Substitutions in a minibinder against a YdhG-like protein

The binder covered a patch of beta strands and neighbouring loops, with a helix at its edge, on a YdhG-like domain-containing protein from Actinomycetota. This surface mixes aromatic and aliphatic side chains with serines and lysines. All structures and binding outcomes described here were computed, with none measured.

Target sequence: MPRTVIDDYLDTVAPVPRATLEKLRQDLHSLLPGVEECISYGLPAFRHDGVVLAAFAAGKQFCSYYPMSGSVLSRIPEAERFEQTKGSLHFDHDRPLPKALVKKMVNERRRIELEKRAKRVKK

Starting minibinder, 65 residues: SAMEVHIKELRRIIAKGTYSDDDIEALENILTMMKDLGEVEEAEKNYPDDLATIQKAIKIVEAAQ

Modelled complex:
């Protein structure tokens, strides 16, 4: 795969969280064939069908996954074991997120977007 | 820097004066990212104008709830 803006970001990240986020990056590509890598709010992000579905960051204390909607995490029981805010899920620098959890977060974000689109069409 | 990007986006949205649901969601996302990355603490310590921008964004989000 050609070098992208996410490679530029990951080059600035320390080796342990870099490996953890690289695994997340690969899982997102597996779950979303043809997903486009981009920068959203200055952070690595993943766009599919014109919609940013996910972003992530390496912070000083933990990595963060951003579902890009404040309504996602409360609908996923498997997320409850992680430290979180309404709009972010926190994970240790050395503990990659389970792919099954990433799948649920992405799918819930997509479901929310499809509902928004369906409402716009019915009007 | 990431902080400069976040502050610019907050200011751009705040400047609109009226806020769609998408604007509120963007402010929420940016504020969440800034908190996770320690940028709110950095503004509190070193950048009073940026802190004022963050506080305005928080008030806008709270008013929409």
């Amino acid at each position: 795969m050609p070098r992208t803006v996410i490679d530029d970001y990951l080059d600035t990240v320390a080796p342990v969280p870099r490996a953890t986020l690289e695994k997340l990056r690969q899982d997102l590509h597996s779950l979303l064939p043809g997903v486009e890598e981009c920068i959203s709010y200055g952070l690595p992000a993943f766009r599919h069908d014109g919609v940013v579905l996910a972003a992530f960051a390496a912070g000083k204390q933990f990595c963060s996954y951003y579902p890009m909607s404040g309504s996602v995490l409360s609908r996923i029981p498997e997320a409850e074991r992680f430290e979180q805010t309404k709009g972010s899920l926190h994970f240790d620098h050395d503990r990659p997120l389970p792919k099954a959890l990433v799948k649920k977060m992405v799918n819930e974000r997509r479901r929310i977007e499809l509902e928004k689109r369906a409402k716009r069409v019915k009007k | 820097s990431a902080m400069e990007v976040h502050i610019k986006e907050l200011r751009r949205i705040i400047a609109k004066g009226t806020y769609s649901d998408d604007d509120i969601e963007a402010l929420e996302n940016i504020l969440t990212m800034m908190k996770d990355l320690g940028e709110v603490e950095e503004a509190e310590k070193n950048y009073p104008d940026d802190l004022a921008t963050i506080q305005k964004a928080i008030k806008i989000v709270e008013a929409a709830q």

At the start, the binder's V5 and H6 on helix 1, and A26, I30 and M33 on helix 2, surrounded the target's loop residue Y41. Binder D36 hydrogen-bonded to target S64, Y66, S88 and H90, while binder E25 and E28 formed salt bridges with target K116 and K86, respectively.

Round 1, H6M, scored far above the starting design and became the current lead. Histidine had rested against target Y41 and hydrogen-bonded to its backbone. Methionine gave up that bond, stayed against Y41 and also reached target L43. A flexible, unbranched side chain may fit beside this loop better than a ring.

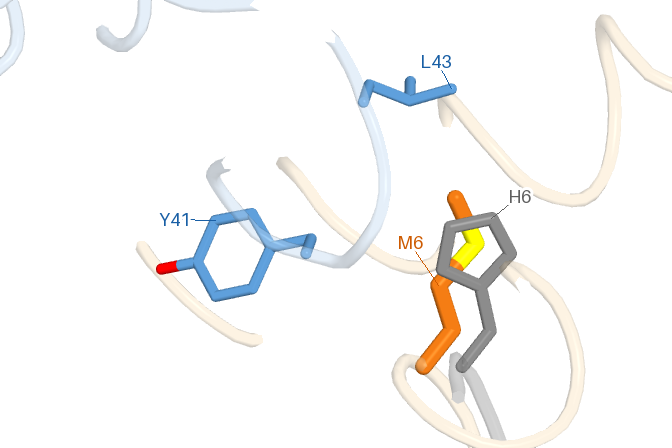
H6M with target Y41 and L43, showing the old side chain in gray, the new one in orange and target residues in blue. The close-ups each come from a single predicted structure, whose polar contacts are dashed; the description keeps to bonds found in a majority of the models.

In round 2, M33I was predicted to be damaging and was dropped. Methionine had spanned target Y41, L43, Y66 and M68. Isoleucine missed M68, and binder M6 and L37 both lost target L43. Its shorter, branched shape probably filled this hydrophobic patch less well.

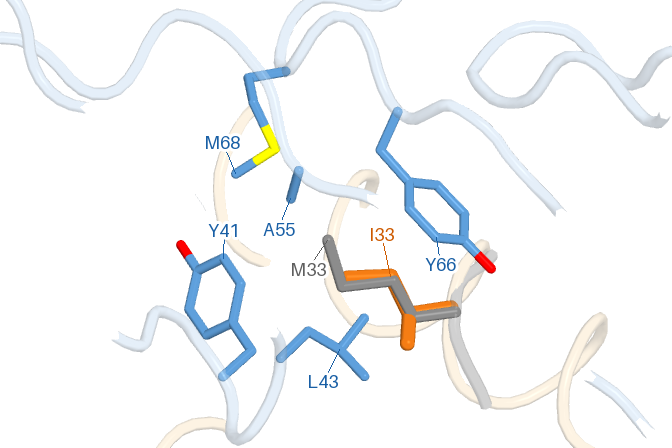
M33I among target Y41, L43, A55, Y66 and M68.

Round 3 tried L37V, which scored far below the current lead. Leucine on helix 2 had leaned on target L43, whereas valine only grazed target A57 and Y66. Valine was presumably too short to reach the same strand surface.

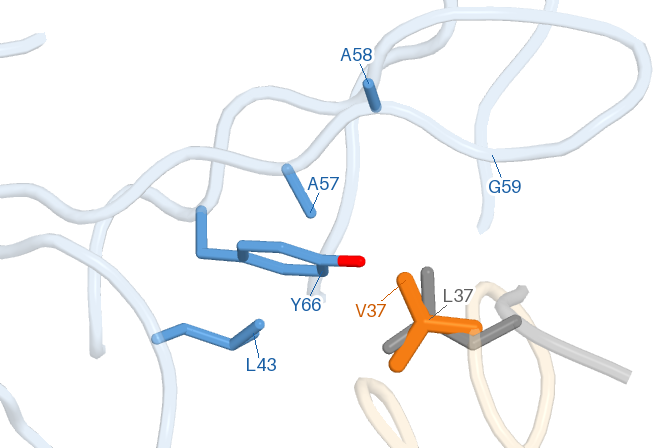
L37V near target L43, A57 and Y66.

Round 4, M6R+Q55L, was superior by the score, and both substitutions passed into the current lead. Arginine lay against target Y41 and restored the backbone hydrogen bond, although methionine's contact with target L43 disappeared and binder V5 left Y41. Binder position 55, on helix 4, had no lasting target contact with either residue. The visible change was thus around arginine, but neither substitution was tested alone.

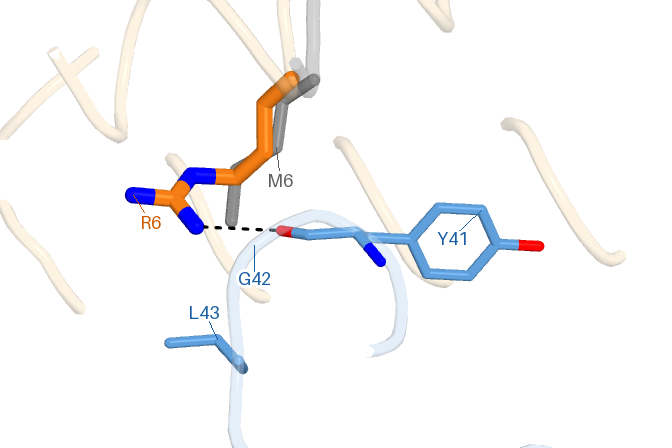
M6R beside target Y41, G42 and L43.

In round 5, R6P+N29Q scored below the current lead. Proline lost the hydrogen bond and hardly reached target Y41, while glutamine on helix 2 kept target M68 and added Y41. Binder D22 lost a salt bridge to target K116, and binder T32 left target S88. Proline can distort a helix, but the cost could not be assigned to either substitution.

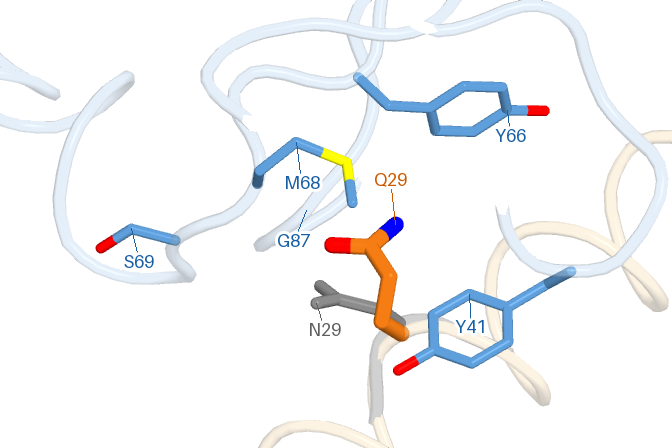
N29Q with target Y41, Y66 and M68.

I30V, in round 6, was predicted to be tolerated, leaving the current lead unchanged. Both side chains sat against target Y41, suggesting that a slightly smaller aliphatic group was enough. The salt bridge from binder E28 to target K86 disappeared without an evident penalty.

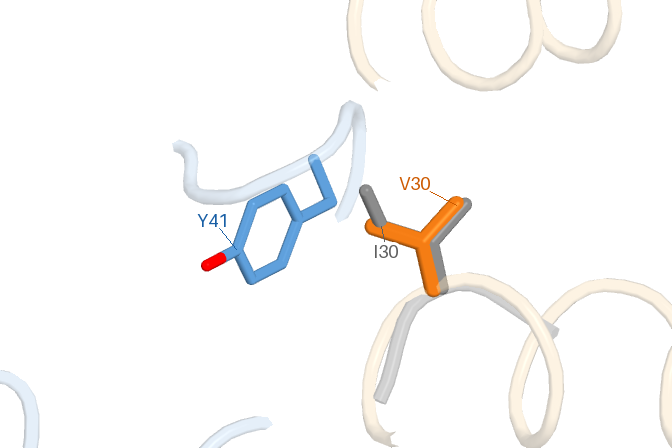
I30V next to target Y41.

Round 7, K59R, scored about level with the current lead and was not kept. Neither residue at this helix 4 position engaged the target consistently, and the positive charge was conserved.

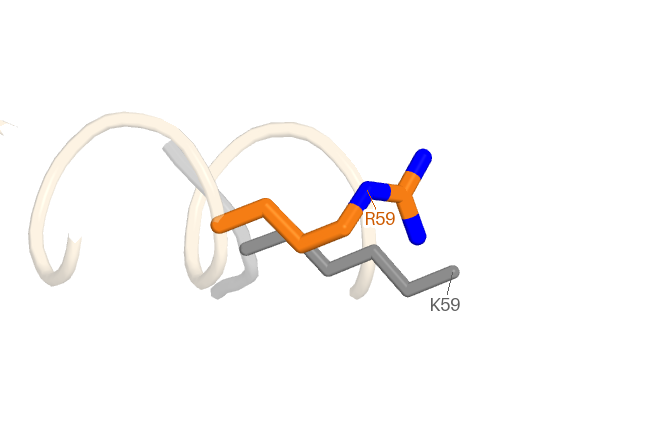
K59R, with no target residue near enough to draw.

Round 8 brought E25W, which was far inferior by the score. Tryptophan traded the salt bridge with target K116 for contact with target M68, S69 and G70. Further along helix 2, binder E28, N29 and T32 lost target K86, M68 and Y66, respectively. The bulky ring may have disturbed how the helix sat.

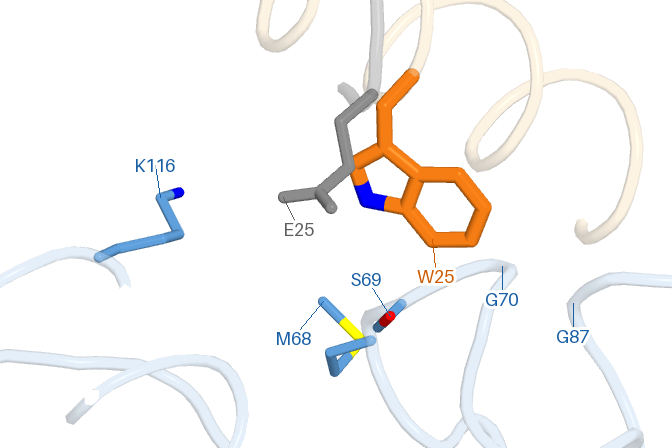
E25W with target M68, S69, G70 and K116.

In round 9, I30K was predicted to be severely damaging. Lysine stayed against target Y41 and hydrogen-bonded to target S40. Binder E9 and L10 made new interactions with Y41, and binder D22 paired with target R120, but binder E28 lost target K86 and binder D36 lost target F62. A charge probably suited this aliphatic site poorly, despite the added contacts.

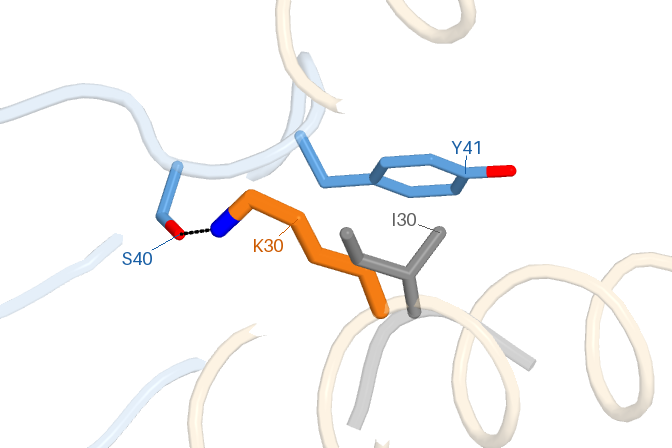
I30K beside target S40 and Y41.

D36Y, in round 10, scored far below the current lead. Aspartate had hydrogen-bonded to target S64, Y66, S88 and H90 while nestling against F62, Y66 and H90. Tyrosine retained only a packing contact with H90. Its large ring apparently could not replace a compact carboxylate among these hydrogen-bond donors.

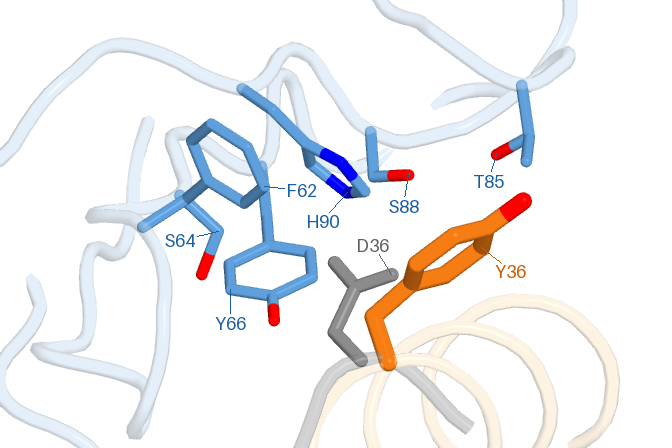
D36Y among target F62, S64, Y66, S88 and H90.

Round 11 tested R6A, which was much inferior by the score. Alanine lost both the packing and the backbone hydrogen bond at target Y41. Binder V5 picked up target Y41 and G42, but that seemingly could not make up for the missing long side chain.

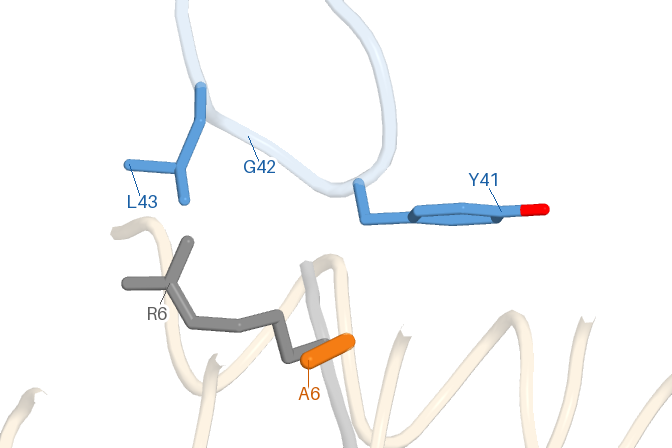
R6A near target Y41, G42 and L43.

In round 12, A26F+D36E was predicted to be strongly damaging. Phenylalanine pressed against target Y41, which alanine had only brushed. Glutamate kept aspartate's hydrogen-bond partners but lost its packing against target F62 and Y66. Nearby, binder V5 and N29 gained contacts while E9 and T32 lost some. Either larger side chain could have shifted the interface.

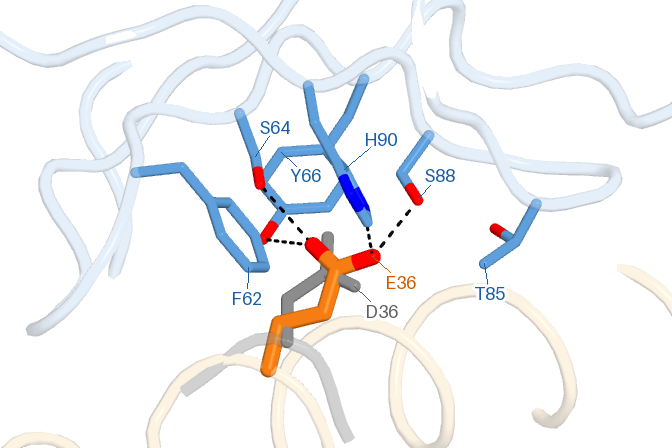
D36E with target F62, S64, Y66, S88 and H90.

Round 13, R6Y, scored far below the current lead. Like arginine, tyrosine lay against target Y41 and hydrogen-bonded to its backbone, so the contacts did not explain the drop.

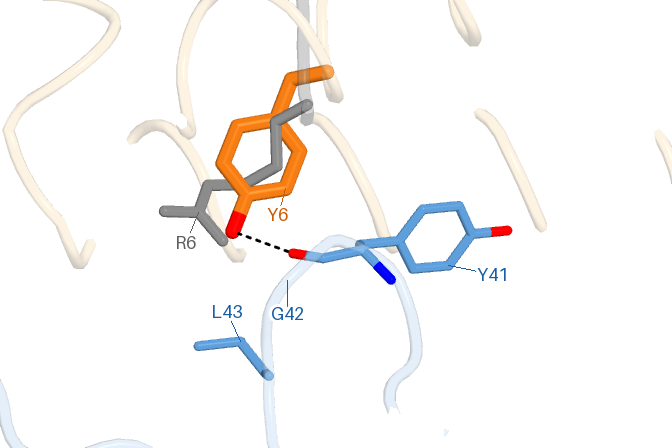
R6Y alongside target Y41, G42 and L43.

N29L+T32I, in round 14, was predicted to be tolerated but was not carried forward. Leucine kept target M68 and added Y41. Isoleucine, also on helix 2, kept target G87 but lost Y66 and S88, and binder E28 gained packing against target K86. The gains and losses may have cancelled, or each may have mattered little.

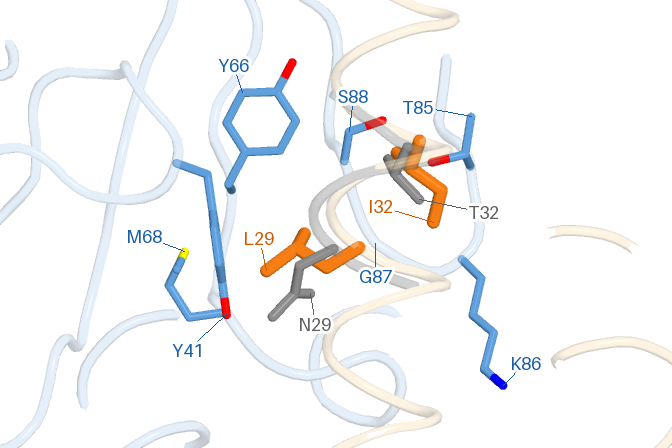
N29L and T32I with target Y41, Y66, M68, G87 and S88.

Round 15, E9Q+E25N, was about equal by the score, so the current lead stayed. Glutamine on helix 1 touched target Y41 as glutamate had. Asparagine exchanged the salt bridge to target K116 for a hydrogen bond to the backbone of target M68, and binder N29 gained Y41. That bridge looked replaceable, making bulk the likelier problem with E25W.

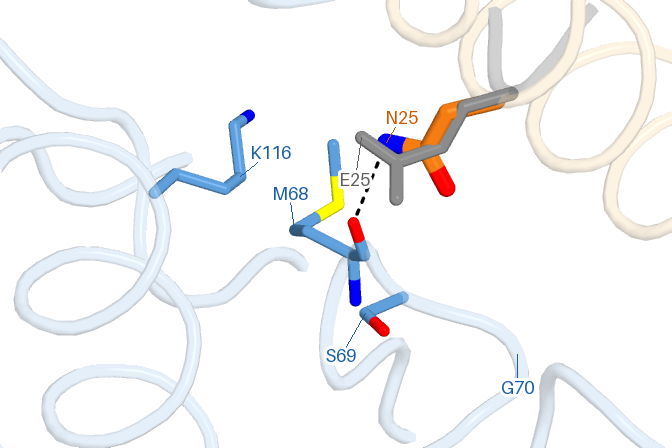
E25N near target M68, S69, G70 and K116.

In round 16, I30Y was inferior by the score. Tyrosine still met target Y41, and binder A26 and N29 gained contacts with it. However, binder R6 and E9 lost their packing there, and N29 left target M68. The larger ring probably crowded the arrangement around Y41.

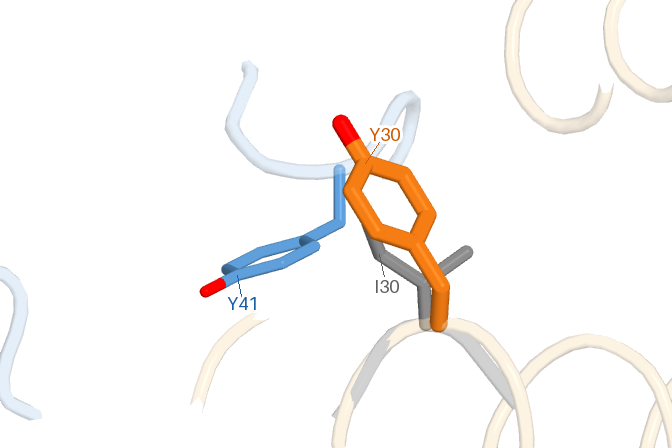
I30Y beside target Y41.

Round 17, D36L, was predicted to be highly damaging. Leucine touched target F62 and H90 but made none of aspartate's hydrogen bonds, and binder E28 and T32 lost target K86 and S88, respectively. Since leucine roughly resembles aspartate in shape, this suggested that the site needed polar chemistry.

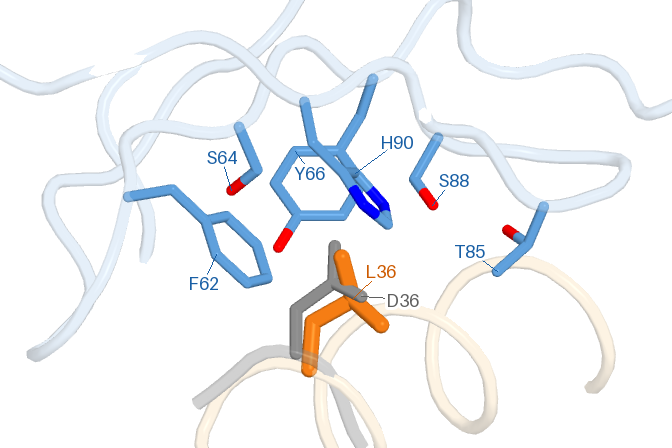
D36L amid target F62, S64, Y66, S88 and H90.

In round 18, I30S scored far below the current lead. Serine still touched target Y41, and its neighbours shifted much as with I30K. Binder E9 swapped packing for a backbone hydrogen bond at Y41, binder L10 reached Y41, and binder D22 paired with target R120, while binder E28 and D36 lost target K86 and F62. The resemblance pointed to lost hydrophobic support as a shared cause.

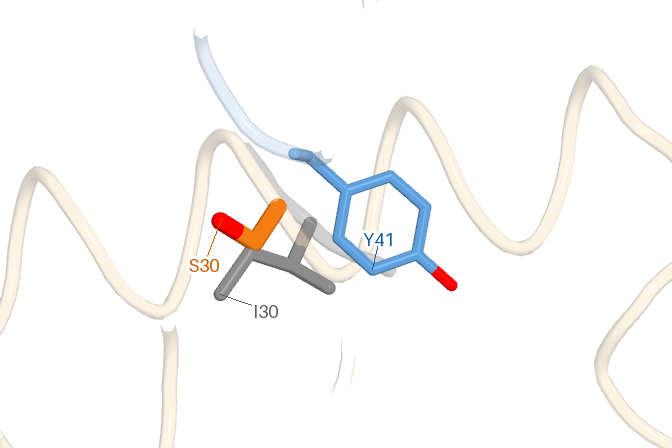
I30S with target Y41.

The best design overall came from round 4. It differed from the start by H6R+Q55L and scored far above it, with a confidently predicted interface.

Final sequence: SAMEVRIKELRRIIAKGTYSDDDIEALENILTMMKDLGEVEEAEKNYPDDLATILKAIKIVEAAQ

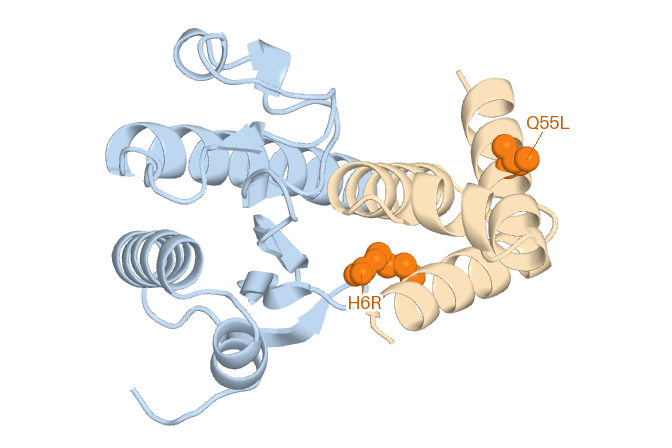
The final complex, with the target in pale blue, the binder in pale orange and side chains that differ from the start as orange spheres.

The predictions favored a binder that enclosed target Y41 and laid helix 2 across the adjoining strands. At binder position 6, that meant a long, flexible arginine or methionine rather than a ring or alanine. Position 30 suited isoleucine or valine, with polar, charged and aromatic replacements faring worse. Binder M33 and L37 appeared to need their reach toward target M68 and L43, respectively. Binder position 36 favored aspartate facing target S64, Y66, S88 and H90, although glutamate was tried only alongside another substitution.

The salt bridges from binder E25 and E28 seemed more negotiable, and binder positions 29 and 32 accepted a hydrophobic pair. The predictions argued against shortening the hydrophobic side chains at 33 and 37, removing the carboxylate at 36, or putting a bulky ring at 25 or 30, even where it made new contacts.